# Substitutions in a nanobody directed at a MoaD/ThiS family protein

The target was a MoaD/ThiS family protein from Desulfarculaceae.

Target sequence: MRVELSQAFEKAAGVPCLDISLPGPVSLRELLELLARERAFFAKYLSYQDDALLGAHLSVFCAGRLLKLDDAVDDGDTVKLFLPVTGG

Starting nanobody, numbered sequentially along the chain: QVQLQESGGGLVQAGGSLRLSCAASERTDSIILMGWFRQAPGREREFLAQIFWRSGSTYYAESVKDRTTISRDNAKNTVYLEMNNLNADDTGIYFCAAIDRAGPNPGGDYDYWGQGTQVTVSS

In silico complex, binder last:
């Protein structure tokens, strides 16, 4: 699967995107563990245990839909990471 | 660094069951997931099952999902594989593997592999 990073994350992570191989579907919660392995910068997002806490710091989209922690993604998917918009 | 040791292999009768264990060494707080693979002679290594360490979420290869169970015991740092209704095509070396948060292999590849345990299915 492909993870595309917004400009805010691109600078911090040092890359514009990451490719991760998945043998099957994973939750967003599990994807964040894999991202933290690829780039230590993402480790801080592992402490956000519910959707409200995560959403205050990170927005993750797949096919135009905002993902919740328990939503699944698969190897053919592209997800996009943004900082949350504070006000609009 | 994680060290993995498989056990439970050996000779099994066709129609019988396989019950394997994989013990991880001391540093399991950084494990993301563990998986089971197998390799028959002259064939490529085949994914069987994986389990996420924290969530307990499982995923199975389609070819074996109807007769296979992966589980873990976090207190014992151990992952298990059960497979029922064995046949000759299940003969091979079975490997346990782990993805570690600090592991060296980018792109979702497993970082650590056990030595493997031989399973032989006889008629």
């Amino acid at each position: 699967m492909r993870v595309e990073l917004s400009q805010a994350f691109e600078k911090a992570a040092g890359v514009p995107c990451l490719d991760i191989s998945l043998p099957g579907p994973v939750s967003l919660r599990e994807l964040l563990e894999l991202l933290a392995r690829e780039r230590a910068f993402f480790a801080k997002y592992l402490s956000y245990q519910d959707d409200a806490l995560l959403g205050a710091h990170l927005s993750v989209f797949c096919a135009g839909r905002l993902l919740k922690l328990d939503d699944a993604v698969d190897d053919g998917d592209t997800v996009k990471l943004f900082l949350p918009v504070t006000g609009g | 660094q994680v060290q993995l040791q498989e056990s439970g292999g050996g000779l099994v009768q066709a129609g019988g069951s396989l019950r394997l264990s994989c013990a991880a060494s001391e540093r399991t707080d950084s494990i993301i997931l563990m998986g089971w693979f197998r390799q028959a002679p002259g064939r490529e290594r085949e994914f069987l099952a994986q389990i996420f360490w924290r969530s307990g979420s499982t995923y199975y290869a389609e070819s074996v999902k109807d007769r296979t169970t992966i589980s873990r015991d976090n207190a014992k740092n151990t992952v298990y594989l059960e497979m029922n209704n064995l046949n000759a095509d299940d003969t091979g070396i079975y490997f346990c593997a782990a993805i570690d948060r600090a592991g060296p292999n980018p792109g979702g590849d497993y970082d650590y592999w056990g030595q493997g345990t031989q399973v032989t299915v006889s008629s």

All structures and binding effects described here were predicted by computation, and none was measured.

## CDR side chains near target E30, R37 and P23

The predicted effect of F52Y/G107P was a decrease in binding relative to the starting baseline. Binder F52 had rested against target V26 and E30, while the backbone of binder G107 had hydrogen-bonded to target S21 and E38. The mutant could not be placed reliably. Proline lacks a backbone NH and may have disrupted this bonding, although the added tyrosine hydroxyl could also have contributed.

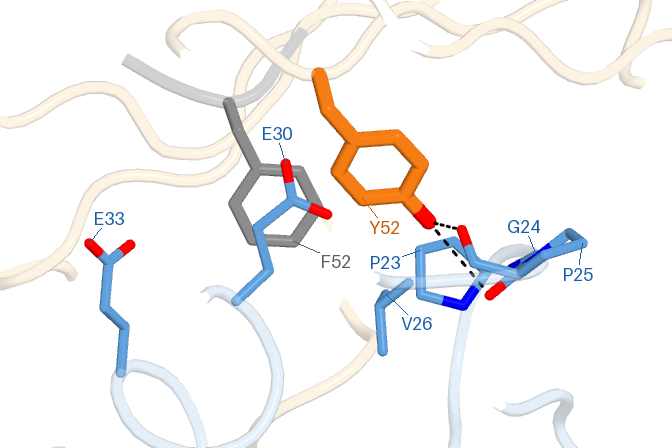
Binder F52Y near target V26 and E30, with the old side chain gray, the new one orange and target residues blue. The close-ups each come from a single predicted structure, whose polar contacts are dashed; the text follows the consensus of the predictions, so the two can differ.

Modelled binding deteriorated after I32N/F52D. Binder I32 had lain against target E33, L34 and R37, and no dependable complex emerged once it and F52 became polar. Lost hydrophobic contact was a plausible cause, as was repulsion between the aspartate and target E30.

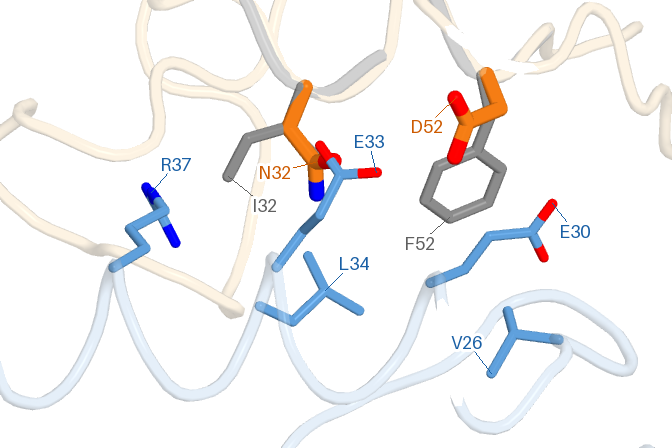
Binder I32N/F52D superimposed on the baseline pose, with target V26, E30, E33, L34 and R37.

The I99L/R101Y mutant's engagement with the target was predicted to fade. Binder I99 had contacted target R37, whereas binder R101 had only grazed target E33, R37 and L46. With the mutant's placement uncertain, altered branching could not be distinguished from lost charge as the cause.

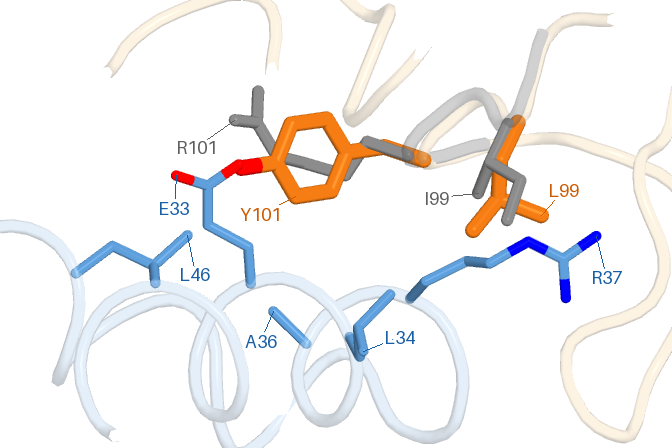
Binder I99L/R101Y with target E33, L34, R37 and L46.

For S57K/R101D, the computed strength of binding shrank. Binder S57 had hydrogen-bonded to target E30. Lysine could in principle pair with that glutamate, but no convincing pose was found, perhaps because it was too long or because binder D101 placed an acid near target E33.

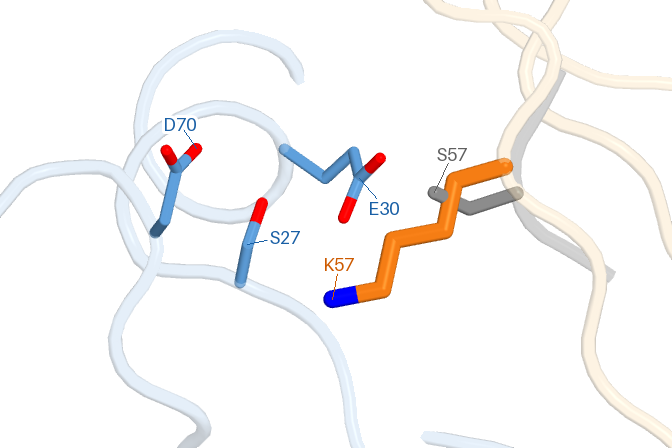
Binder S57K with target S27, E30 and D70.

Y59H/D111Y brought a decrease in predicted binding. Binder Y59 had covered target P23, G24 and P25 and hydrogen-bonded to the P23 backbone, while binder D111 had formed a salt bridge with target R37. The new contacts were unresolved, but the smaller ring or the missing charge could have been responsible.

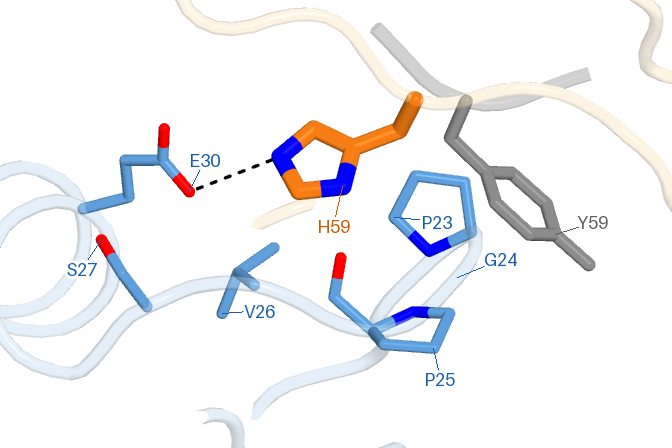
Binder Y59H beside target P23, G24 and P25.

Predicted binding worsened after S55P/P106L. Binder S55 had hydrogen-bonded to target E30, and binder P106 had only brushed target R37 and E38. No reliable pose resulted, possibly because the serine hydroxyl was lost or because adding and removing prolines reshaped the loops.

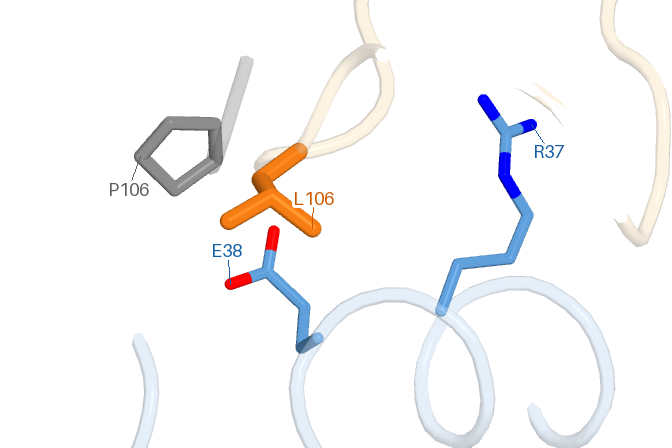
Binder P106L near target R37 and E38.

## CDR2 and CDR3 along the target loop and helix

Engagement of the F52G/D109H mutant was predicted to intensify, and it became the baseline. Binder G52 kept only marginal contact with target E30. Binder H109 lay against target S21, whereas the aspartate had made a backbone hydrogen bond to target R37.

Elsewhere, binder I32 and L33 gained contact with target E30, and binder Q50 hydrogen-bonded to the backbone of target P25. Binder I32 left target R37, binder F47 left target P23, and binder S57 lost its bond to target E30. Removing the phenyl ring may have let the surfaces settle differently, but neither substitution was tested alone.

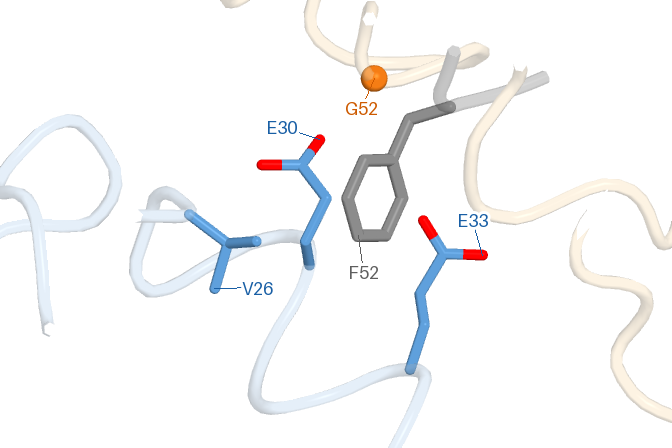
Binder F52G with target V26, E30 and E33.

For S55A/G108E, the expected strength of binding fell below the new baseline. Binder S55 had contacted target R29 and hydrogen-bonded to target E30, and binder G108 had paired backbone to backbone with target S21. The mutant's geometry was uncertain, but alanine lacks the hydroxyl, and glutamate may have crowded the backbone pairing.

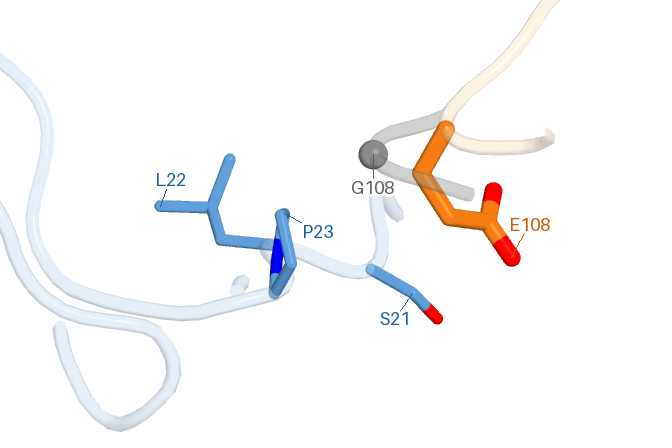
Binder G108E beside target S21, L22 and P23.

The computed effect of Y110T/D111E was a large decrease in binding. Binder Y110 had leaned on target P23, and binder D111 had paired with target R37. No trustworthy complex was obtained. Threonine offers a proline much less surface than an aromatic ring does, and the longer acid may have misaligned the salt bridge.

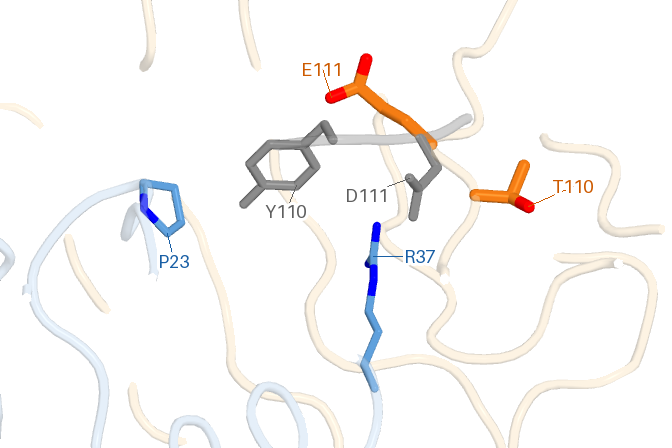
Binder Y110T/D111E overlaid on the baseline pose, with target P23 and R37.

Modelled binding deteriorated sharply after G52F/G103V. These binder glycines had made only glancing contact with target E30 and R37, respectively, and the mutant could not be positioned with confidence, so the contacts explained little. The rearranged interface may have left no room for the restored ring, or valine may have strained CDR3.

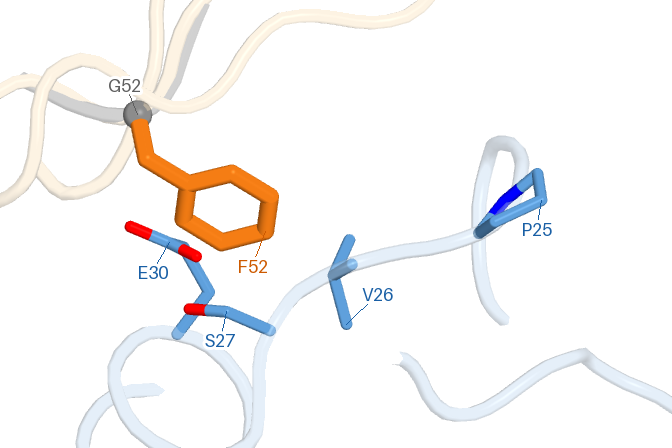
Binder G52F superimposed on the baseline pose, with target P25, V26, S27 and E30.

The D100W/R101E mutant was predicted to engage the target more strongly, and both substitutions joined F52G/D109H in the baseline. Binder W100 retained the backbone hydrogen bond to target R37. Binder R101 had by then formed a salt bridge with target E33, whereas its glutamate replacement merely skimmed target R37.

Binder R54 took over the pairing with target E33, binder L33 reached target P23, and binder I99 reached target L34. The benefit may therefore have been indirect, and it could not be assigned to either substitution.

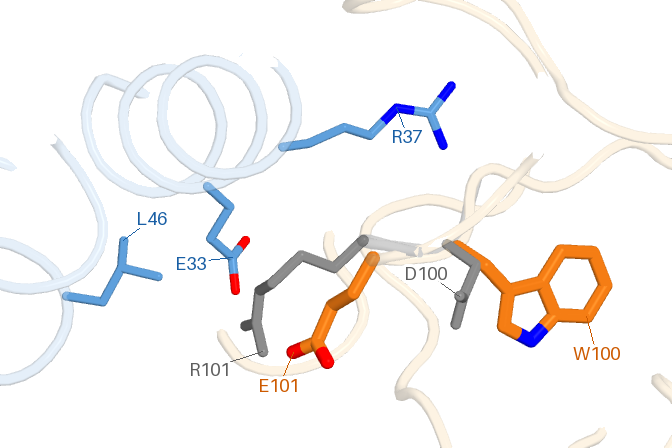
Binder D100W/R101E with target E33, R37 and L46.

## Side chains facing target P23, P25 and L34

For L33F/G108A, predicted binding strength shrank greatly. Binder L33 had nestled against target P23, V26 and E30, and binder G108 had bonded to the backbone of target S21. No reliable arrangement was found. Both substitutions added bulk where the chains already met, which suggested crowding.

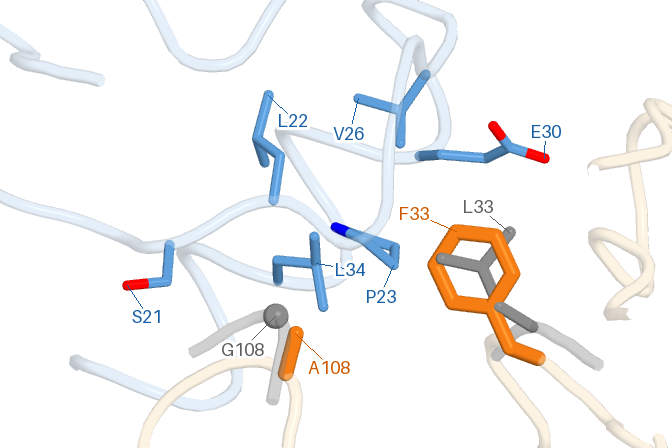
Binder L33F/G108A with target S21, P23, V26 and E30.

I99E alone produced a large decrease in computed binding. Binder I99 had sat against target L34 and R37, and the mutant yielded no credible pose. Despite the nearby positive charge, this site appeared to need nonpolar contact, probably with the leucine and the aliphatic part of the arginine.

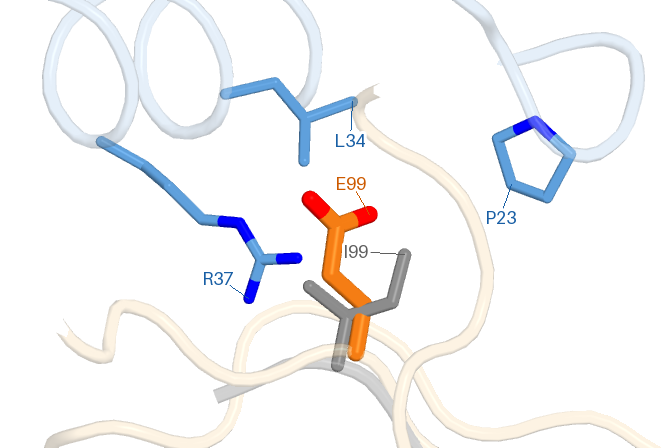
Binder I99E overlaid on the baseline pose, with target P23, L34 and R37.

Predicted binding worsened markedly after Q50L/I99D. Leucine could not reproduce the side-chain hydrogen bonding of binder Q50, which had reached the backbone of target P25, and aspartate again replaced the isoleucine facing target L34 and R37 with an acid. The pose was unresolved, but the I99E result suggested that the acid alone might have sufficed.

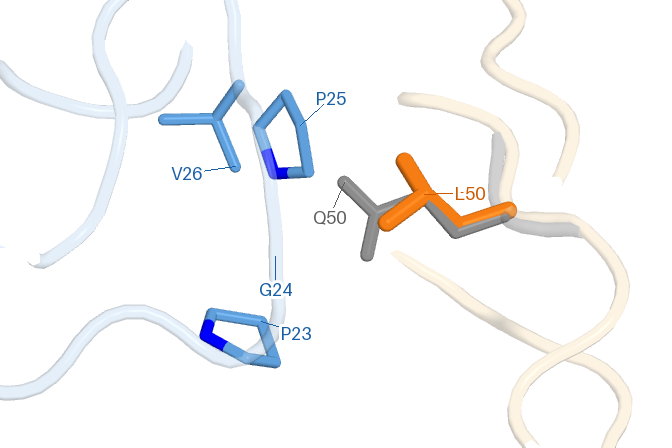
Binder Q50L superimposed on the baseline pose, with target P23 to V26.

The Q50H mutant's engagement was predicted to intensify, and the substitution was carried into the baseline. Binder H50 kept the hydrogen bond to the backbone of target P25 and added contact with target P23 and G24, although binder L33 lost contact with target E30. The imidazole probably suited this loop by combining a hydrogen-bonding nitrogen with a flat packing surface.

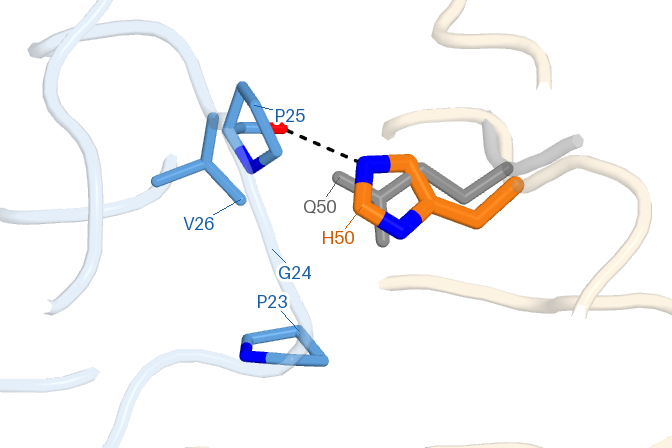
Binder Q50H beside target P23, G24, P25 and V26.

## CDR3 and CDR1 along target E33 to E38

For G107D, the modelled strength of binding fell steeply. The backbone of binder G107 had hydrogen-bonded to target R37 and E38, whereas aspartate put a negative charge close to target E38. Binder H109 lost its contact with target S21 and a regained backbone bond to target R37. Binder I99 left target L34, and binder R54 approached the like-charged target R29. Repulsion probably disturbed the wider interface, outweighing renewed contact of binder L33 with target V26 and E30.

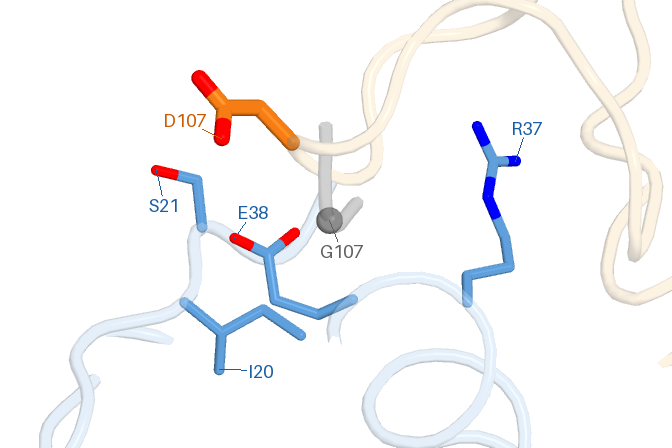
Binder G107D with target I20, S21, R37 and E38.

The expected effect of I32R/G107E was a large decrease in binding. Binder I32 had contacted target E33 and L34, and the mutant gave no dependable complex. Binder E107 may have repeated the repulsion with target E38, while arginine may have fitted the isoleucine site poorly.

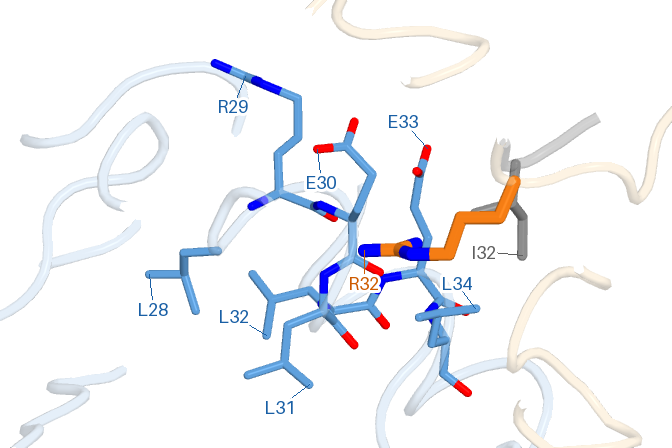
Binder I32R overlaid on the baseline pose, with target R29, E30, E33 and L34.

Computed binding deteriorated after E101Y/G107L. Binder Y101 gained packing against target A36 and R37, and binder L107 lay against target I20, L34, R37 and E38 without the glycine's backbone hydrogen bonds. Binder I32 and L33 also gained contact around target E30. However, binder I99 separated from target L34 and R37, and binder H109 from target S21, so the new packing apparently displaced more useful interactions.

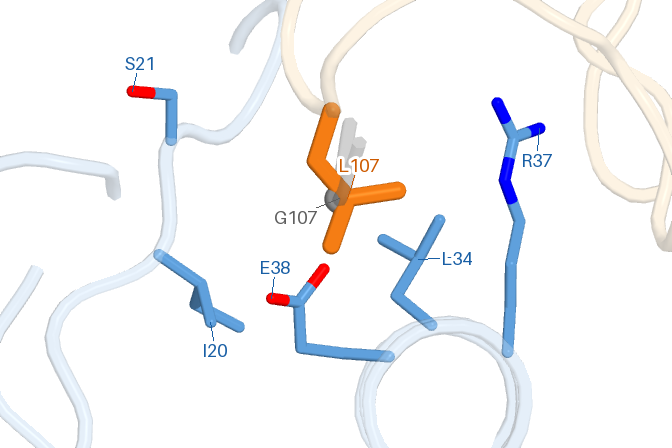
Binder G107L with target I20, S21, L34, R37 and E38.

## The whole interface

The best design carried Q50H/F52G/D100W/R101E/D109H. It had a confidently modelled interface and was predicted to bind far better than the starting nanobody.

Final sequence: QVQLQESGGGLVQAGGSLRLSCAASERTDSIILMGWFRQAPGREREFLAHIGWRSGSTYYAESVKDRTTISRDNAKNTVYLEMNNLNADDTGIYFCAAIWEAGPNPGGHYDYWGQGTQVTVSS

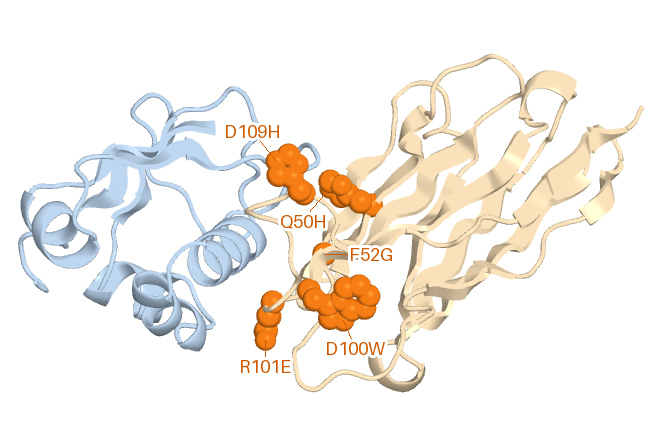
The final complex, with the target pale blue, the binder pale orange and side chains that differ from the start as orange spheres.

Along the target helix, the predictions favored aliphatic side chains at binder positions 32 and 99 against target L34, a small hydroxyl at 55 for target E30, and aspartate at 111 for target R37. Backbone groups of binder W100, N105, G107 and H109 also held that arginine. Along the target loop, they favored histidine at binder position 50, the only improvement traced to a single substitution. Binder L33, Y59 and Y110 supplied aliphatic and aromatic surfaces for target P23 and P25, and binder G108 and H109 met target S21.

The predictions also favored glycine at binder positions 52, 107 and 108, although the evidence for 52 and 108 came only from paired substitutions. They argued against acids at binder positions 99 and 107, and against added bulk where the CDR3 backbone itself bonded to the target.